Biochemist: The target is an EthD family reductase from Alphaproteobacteria, possibly one domain of it: MLTLCAYYEGDVPEGDRQRFDDHVRNIHLPLVARYPGLHSLRYHRGTPWNGAGPDHYLAFELGFASRADFDRAMASDIRRQAREDVGNFLPLFRGTVRHVLHETDDIPVPG

The starting design is an 83-residue minibinder: SFDPDEDQVLQPIVRAEYAVRKARQARKDGDRATFEKYLGELADNVAKAEKAYGELADPTTEYAQDSRRRIEQLKRDLAELQG

The predicted pose of the binder on its target:
């Protein structure tokens, strides 16, 4: 399994936060969900740990069952549309966005 | 194909495109402080986009060619807003 993650490292100023979060949740993620070959889609909202603020405001997690599925998604028209939509919310974000591709193994949890 | 370097180019491009829109609106509104802020952000992000573009391993991809076209338009926009 391959997992593509996008880590949003920073924050959104309070005046823009609702607009940013609403666009991501109601427009961008539903578009990403239409990727051909996509096996799973999760998003993570950063939360404080040990009194420190989160390093990531949010993260997207896109799961693919195979390299072939990943390649099909990245070559798709949905990918083009998703990249175009980034311009509608990324400018409201103060920080950086890193993309990381993982080889993922699920480890069964007893119990 | 996924290329992390293409994301390094895309991010300053979309920020610069936003800065063009904000600077133009501020100019229309007579808001000099906001205009100068976004003119500065535009210039900074054009520089970042050019640097990231020059570091691309494969400038022949569709995304790289689209990025090139957008950077050239942003340079024209910057010149217009500075003049």
């Amino acid at each position: 399994m391959l997992t593509l993650c996008a880590y949003y490292e920073g924050d959104v100023p309070e005046g823009d936060r609702q607009r940013f979060d609403d666009h991501v949740r109601n427009i961008h993620l539903p578009l990403v969900a239409r990727y051909p070959g996509l096996h799973s889609l999760r998003y993570h909202r950063g939360t404080p740990w040990n009194g420190a603020g989160p390093d990531h405001y949010l993260a997207f997690e896109l799961g693919f069952a195979s390299r072939a599925d990943f390649d099909r998604a990245m070559a798709s028209d949905i990918r083009r549309q998703a990249r175009e939509d980034v311009g509608n919310f990324l400018p409201l974000f103060r920080g950086t966005v890193r993309h990381v591709l993982h080889e993922t193994d699920d480890i069964p949890v007893p119990g | 194909s996924f290329d992390p370097d293409e994301d390094q180019v895309l991010q300053p491009i979309v920020r610069a495109e936003y800065a063009v829109r904000k600077a133009r609106q501020a100019r229309k509104d007579g808001d000099r402080a906001t205009f100068e802020k976004y003119l500065g952000e535009l210039a900074d992000n054009v520089a970042k986009a050019e640097k990231a573009y020059g570091e691309l391993a494969d400038p022949t991809t569709e995304y790289a060619q689209d990025s090139r076209r957008r950077i050239e338009q942003l340079k024209r926009d910057l010149a217009e807003l500075q003049g």

Where do they meet?

Structural biologist: Structures and outcomes here are computed, not measured, with binding changes reflecting how a model rates each mutant's interface. The binder's first helix lies along the target's helical stretch from Arg79 to Leu92. Just before that helix, binder Phe2 rests against the target's Leu4, Phe70 and Met74.

Biochemist: Is binding preserved, improved or reduced by changing the binder's proline 12 to leucine, valine 14 to phenylalanine and alanine 33 to lysine?

Structural biologist: Improved, by prediction, so this becomes the parent we build on. Val14 touched the target's Gly87 and Leu90; Phe14 covers Glu84, Val86 and Gly87. Glycine leaves room for a ring, which may help. Positions 12 and 33 make no steady contact, though losing proline could stabilize the helix, so credit is uncertain. Binder Arg70 also gains a salt bridge to target Glu84.

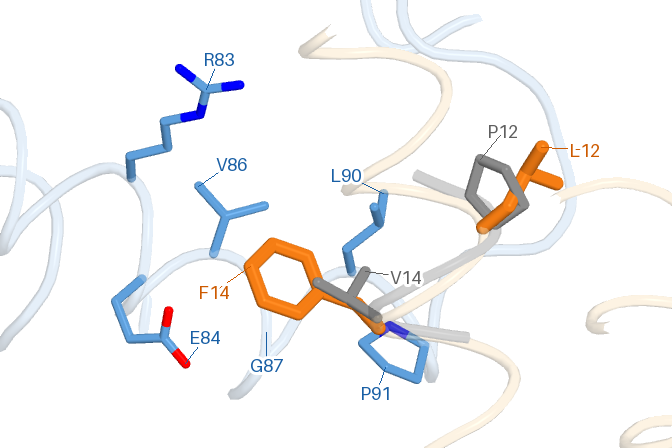
Valine 14 to phenylalanine and proline 12 to leucine near target Glu84, Val86 and Gly87, with old side chains gray, new ones orange and target residues blue. Dashes in these pictures mark polar contacts in a single prediction; some don't hold up in repeat predictions, and the text doesn't count them.

Biochemist: Do phenylalanine 2 to tyrosine, glutamate 6 to arginine and arginine 15 to glutamate undermine the parent?

Structural biologist: Yes, badly, in the prediction: no reliable complex emerges, and the parent stays. Arg15 hydrogen-bonded to the target's backbone at Phe93 and Gly95, which glutamate's side chain cannot reproduce. Arg6 may also be repelled by target Arg83.

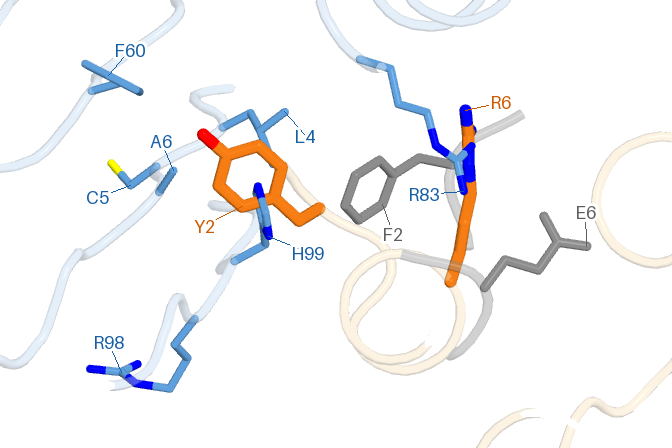
Phenylalanine 2 to tyrosine and glutamate 6 to arginine, overlaid on the parent's pose near target Leu4, Arg83 and His99.

Biochemist: With phenylalanine 14 to tyrosine and arginine 21 to alanine, would the complex be more or less stable?

Structural biologist: Much less stable, the model says. Tyr14 hydrogen-bonds to the backbone of target Arg83 but leaves Glu84, while Ala21 loses a glancing touch on Gly87. The hydroxyl may displace the ring, although neither replacement is isolated.

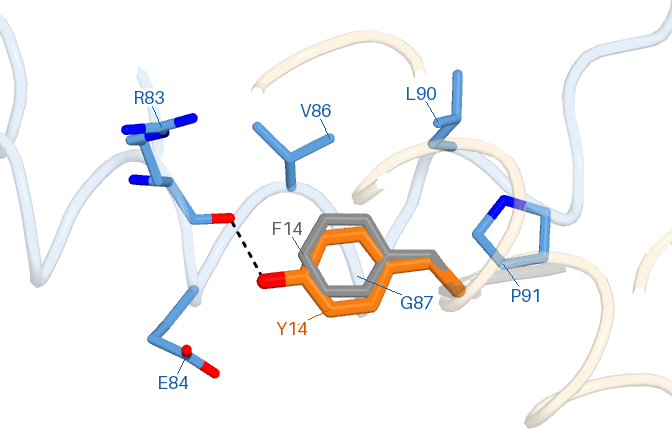
Phenylalanine 14 to tyrosine beside target Arg83, Val86 and Gly87.

Biochemist: How do phenylalanine 2 to tyrosine and glutamate 6 to tyrosine change affinity?

Structural biologist: They probably lower it, as modelled. Phe2 reached the target's Met74, Arg79 and His99; Tyr2 meets only Phe70. Position 6 loses its backbone hydrogen bond to target Arg83.

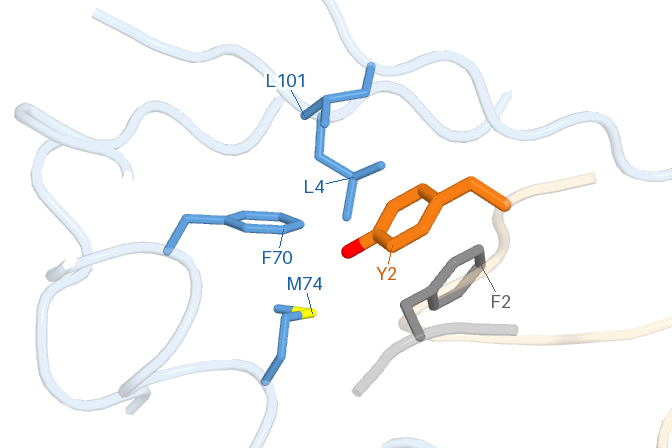
Phenylalanine 2 to tyrosine near target Leu4, Phe70 and Met74, with the old binder overlaid on the new pose.

Biochemist: Should I expect phenylalanine 2 to tyrosine with glutamine 11 to glycine to boost binding?

Structural biologist: Yes, a boost is predicted, and both carry forward. Tyr2 now nestles against the target's Leu4, Phe70 and Met74, while Gly11 only grazes Leu90, where glutamine packed. Removing that side chain may let the helix settle. Since Tyr2 is tolerated here, changing Glu6 may have hurt the previous mutant.

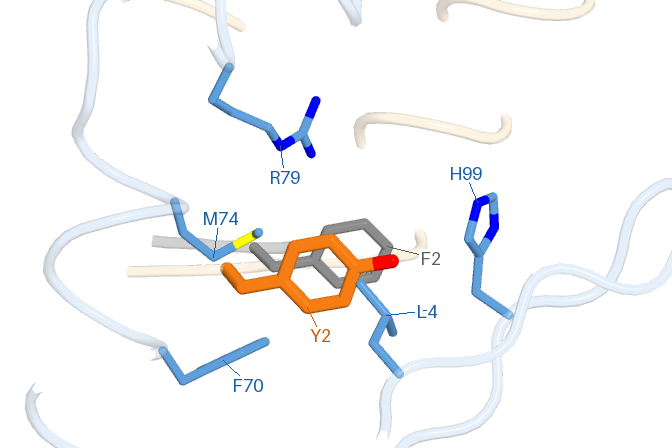
Phenylalanine 2 to tyrosine among target Leu4, Phe70 and Met74.

Biochemist: What becomes of binding after tyrosine 2 to arginine and tyrosine 18 to asparagine?

Structural biologist: It is predicted to fall sharply, with no convincing pose. Tyr2 occupied a greasy patch, and Tyr18 lay against the target's Pro91 and Leu92. Polar replacements presumably suit neither surface.

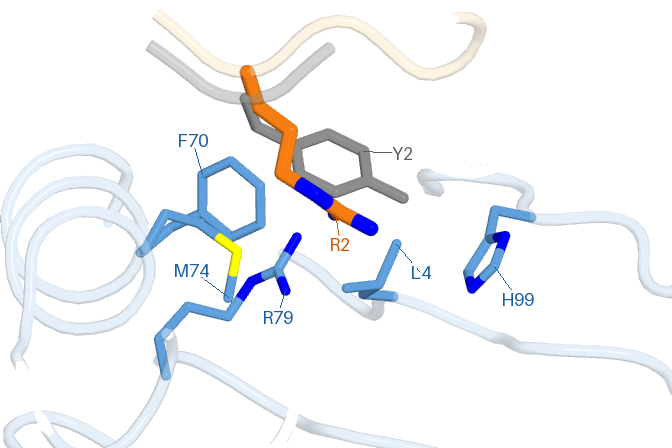
Tyrosine 2 to arginine, overlaid on the parent's pose near target Leu4, Phe70 and Met74.

Biochemist: Do tyrosine 18 to valine, glutamate 41 to aspartate and arginine 70 to phenylalanine weaken the parent's hold?

Structural biologist: Yes, severely, by prediction; the model cannot place the binder confidently. Valine offers the target's Pro91 less surface, and phenylalanine cannot form a salt bridge with Glu84. Binder Glu41 only brushed target Arg94, so seems less important.

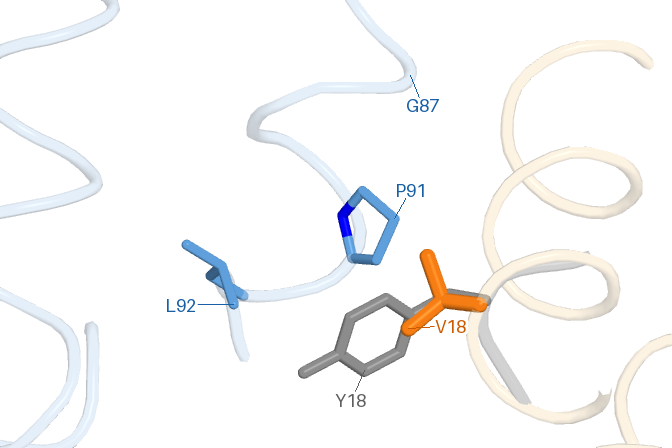
Tyrosine 18 to valine, overlaid on the parent's pose near target Pro91 and Leu92.

Biochemist: Would tyrosine 2 to phenylalanine and aspartate 7 to glutamate make the complex more or less stable?

Structural biologist: More stable, as computed, making this the new parent. Phe2 keeps tyrosine's partners and adds the target's Arg79 and His99. Glu7 retains aspartate's salt bridges to Arg79 and Arg83, and its extra carbon plausibly explains its new packing against Arg83 and His99. Either could be responsible.

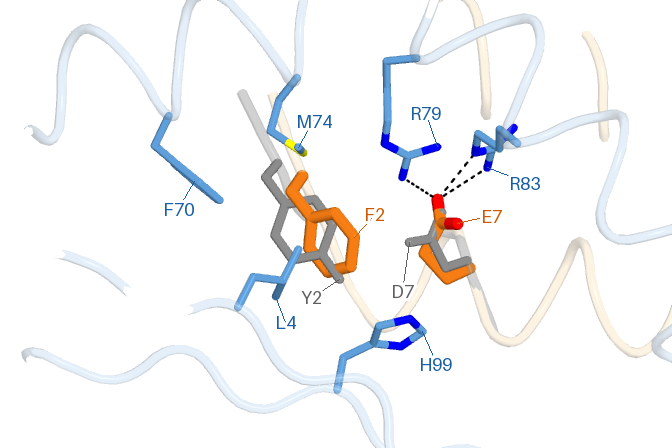
Tyrosine 2 to phenylalanine and aspartate 7 to glutamate near target Phe70, Arg79, Arg83 and His99.

Biochemist: What do glutamate 7 to glutamine and glutamate 41 to tyrosine do to affinity?

Structural biologist: The prediction is that they lower it. Gln7 still reaches the target's Arg79 and Arg83, but hydrogen bonds replace the salt bridges, suggesting charge matters. Tyr41 finds no steady partner, and binder Tyr63 loses target Arg80.

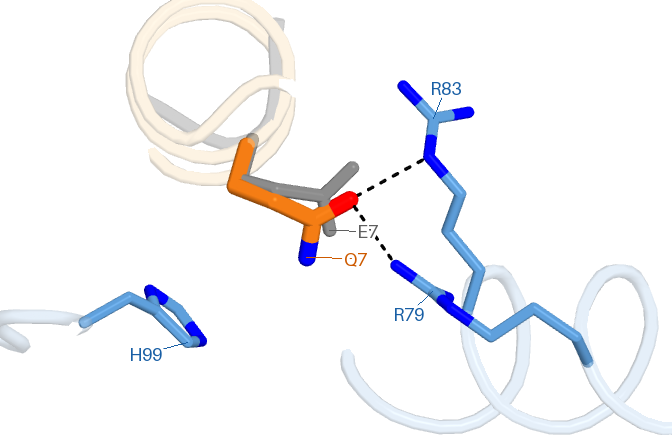
Glutamate 7 to glutamine beside target Arg79, Arg83 and His99.

Biochemist: Should I expect a boost from phenylalanine 2 to leucine, leucine 10 to glutamine and tyrosine 18 to phenylalanine?

Structural biologist: No, expect a steep decline, with no dependable pose. Leucine is smaller than the ring it replaces, Gln10 puts a polar group where leucine leaned on target Arg83, and Phe18 lacks a hydroxyl. Their effects cannot be separated.

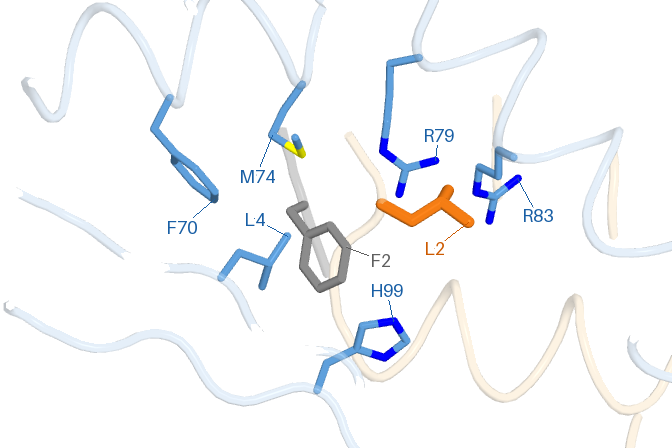
Phenylalanine 2 to leucine, overlaid on the parent's pose near target Leu4, Phe70 and Met74.

Biochemist: Is binding preserved, improved or reduced following phenylalanine 2 to alanine and arginine 70 to tryptophan?

Structural biologist: Greatly reduced, the model suggests, and the pose is uncertain. Alanine would leave Phe2's hydrophobic patch largely uncovered, and tryptophan has no charge for target Glu84.

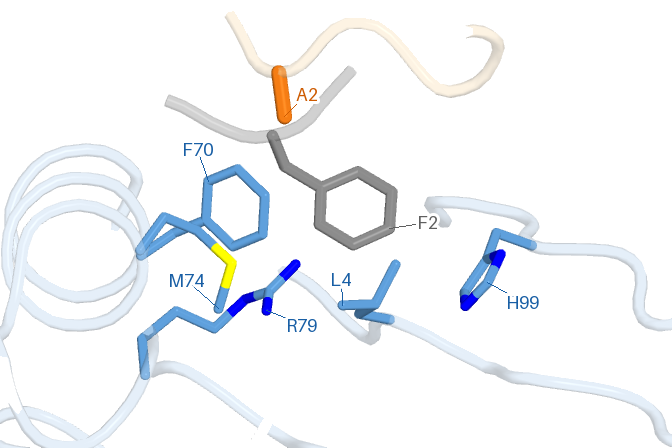
Phenylalanine 2 to alanine, overlaid on the parent's pose near target Leu4, Phe70 and Met74.

Biochemist: Do phenylalanine 2 to leucine and glutamate 41 to tyrosine undermine what the parent does well?

Structural biologist: Yes, heavily, by prediction. Leu2 keeps the target's Leu4 and His99 but loses Phe70, Met74 and Arg79, so greasiness alone seems insufficient. Tyr41 merely skims target Pro91, and binder Tyr63 again loses Arg80.

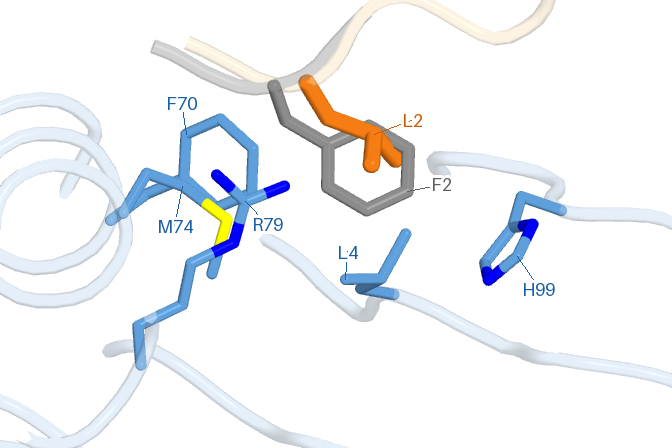
Phenylalanine 2 to leucine among target Leu4, Phe70 and His99.

Biochemist: If isoleucine 13 to valine and arginine 15 to phenylalanine went in, how stable would the complex be?

Structural biologist: Far less stable, as modelled, with no trustworthy arrangement. Ile13 had no steady target contact, so suspicion falls on position 15. Despite target Arg94's like charge nearby, Arg15 lay on Leu90 and hydrogen-bonded to Phe93's backbone, a bond phenylalanine's ring cannot make.

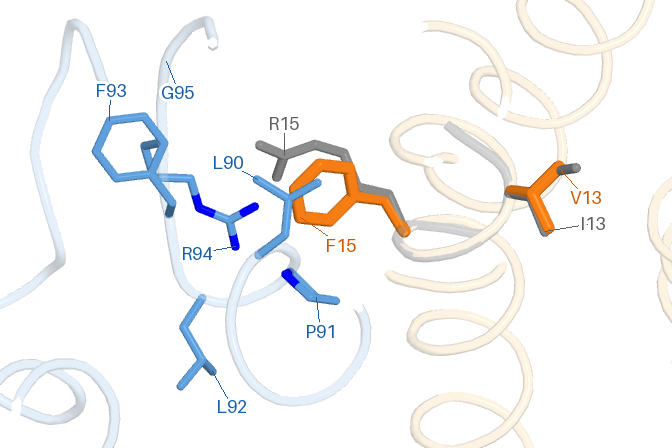
Arginine 15 to phenylalanine and isoleucine 13 to valine, overlaid on the parent's pose near target Leu90, Phe93 and Arg94.

Biochemist: How do phenylalanine 2 to methionine and tyrosine 18 to phenylalanine change affinity?

Structural biologist: Predicted affinity drops a long way. Met2 abandons the patch for target Arg83, and binder Tyr63 loses Arg80. Phe18 still covers the target's Pro91 and Leu92, making position 2 the likelier cause.

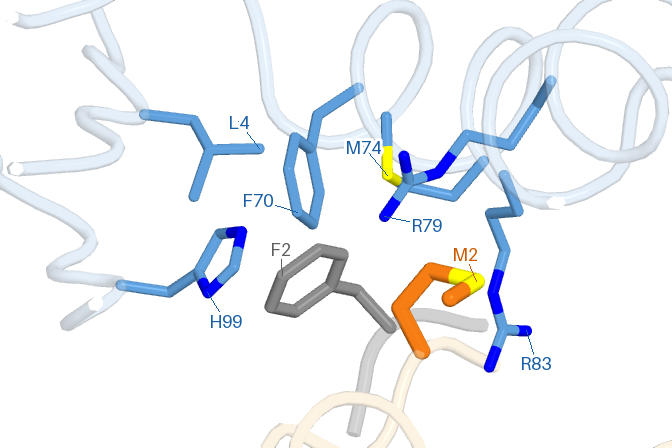
Phenylalanine 2 to methionine near target Phe70, Met74 and Arg83.

Biochemist: Might phenylalanine 14 to methionine and tyrosine 63 to tryptophan boost binding?

Structural biologist: No, a large decline is predicted, without a credible pose. Methionine lacks the flat face that covered target Gly87, and tryptophan may crowd the target's Arg80 and Arg83, where Tyr63 sat.

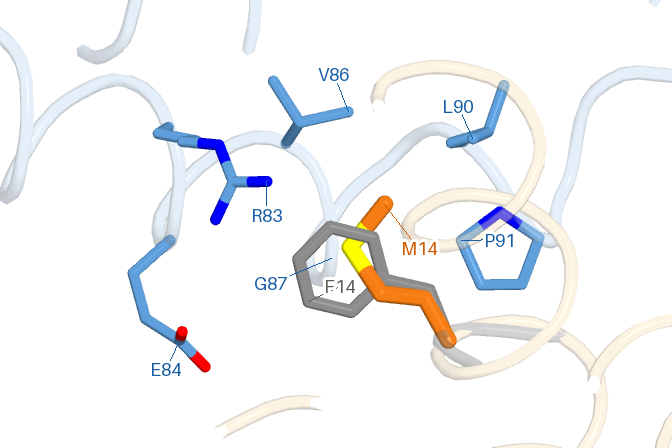
Phenylalanine 14 to methionine, overlaid on the parent's pose near target Glu84, Val86 and Gly87.

Biochemist: How does binding fare after arginine 15 to asparagine and tyrosine 18 to alanine?

Structural biologist: It is much reduced in the prediction, which settles on no clear complex. Both side chains shrink, probably falling short of the target's Leu90 to Phe93 stretch.

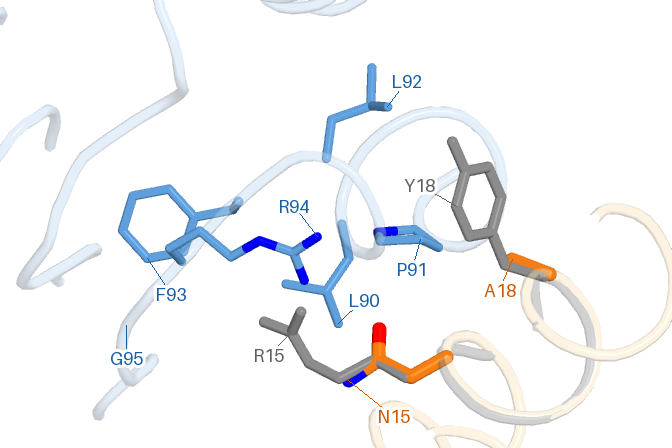
Arginine 15 to asparagine and tyrosine 18 to alanine, overlaid on the parent's pose near target Leu90, Pro91 and Phe93.

Biochemist: Do phenylalanine 2 to arginine, tyrosine 18 to phenylalanine and tyrosine 63 to alanine undermine the parent?

Structural biologist: Yes, greatly, as computed. Arg2 makes no lasting target contact, and Ala63 loses target Arg80 and scarcely reaches Arg83. Phe18 keeps tyrosine's contacts, pointing to the other replacements.

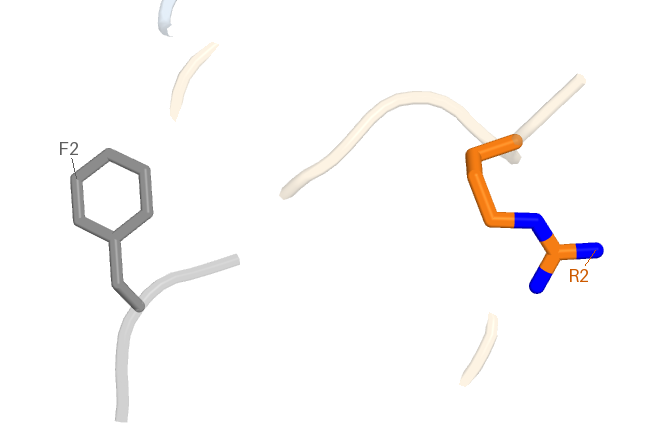
Phenylalanine 2 to arginine, with the old binder overlaid on the new pose and no target residue close enough to draw.

Biochemist: With phenylalanine 2 to leucine and phenylalanine 14 to lysine, is the complex more or less stable?

Structural biologist: Much less stable, by prediction, with no firm pose. Both rings go, and lysine probably covers the target's Val86 and Gly87 poorly, even with Glu84 nearby.

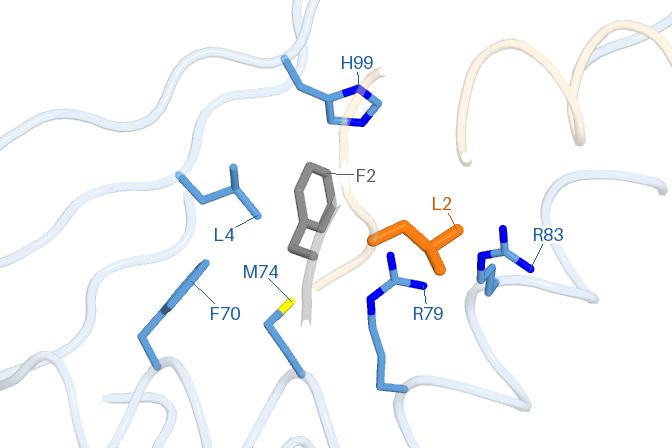
Phenylalanine 2 to leucine, overlaid on the parent's pose near target Leu4, Phe70 and Met74.

Biochemist: Which design comes out best?

Structural biologist: The parent carrying Glu7, Gly11, Leu12, Phe14 and Lys33, with Phe2 restored. It has a confidently modelled interface and far better predicted binding than the start: SFDPDEEQVLGLIFRAEYAVRKARQARKDGDRKTFEKYLGELADNVAKAEKAYGELADPTTEYAQDSRRRIEQLKRDLAELQG

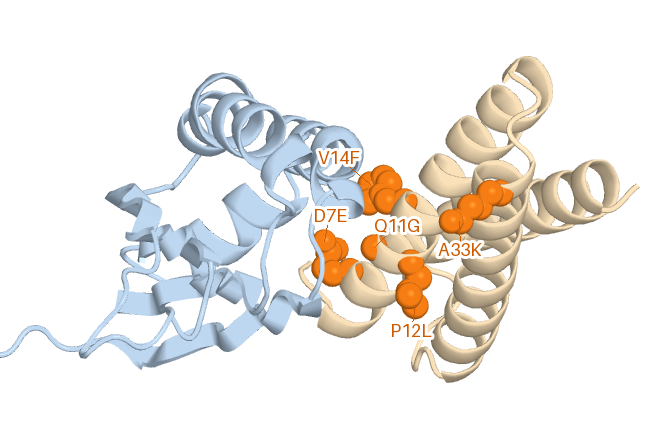
The final complex, with the target pale blue, the binder pale orange and side chains differing from the start as orange spheres.

Biochemist: What does this target want from a binder?

Structural biologist: The predictions favor an aromatic ring at binder position 2 for the target's Leu4, Phe70 and Met74, phenylalanine at 14 over Gly87, and tyrosine at 18 against Pro91 and Leu92. They favor complementary charges, with Glu7 facing the target's Arg79 and Arg83, and Arg70 facing Glu84. The binder's Glu6, Leu10 and Tyr63 gather around target Arg83, while Arg15 reaches the backbone of Phe93. Replacements always came in groups, so each preference is an inference, but the predictions argue against nonaromatic residues at 2 or 18, swapping out Phe14 or Arg15, and removing the charge at 7 or 70.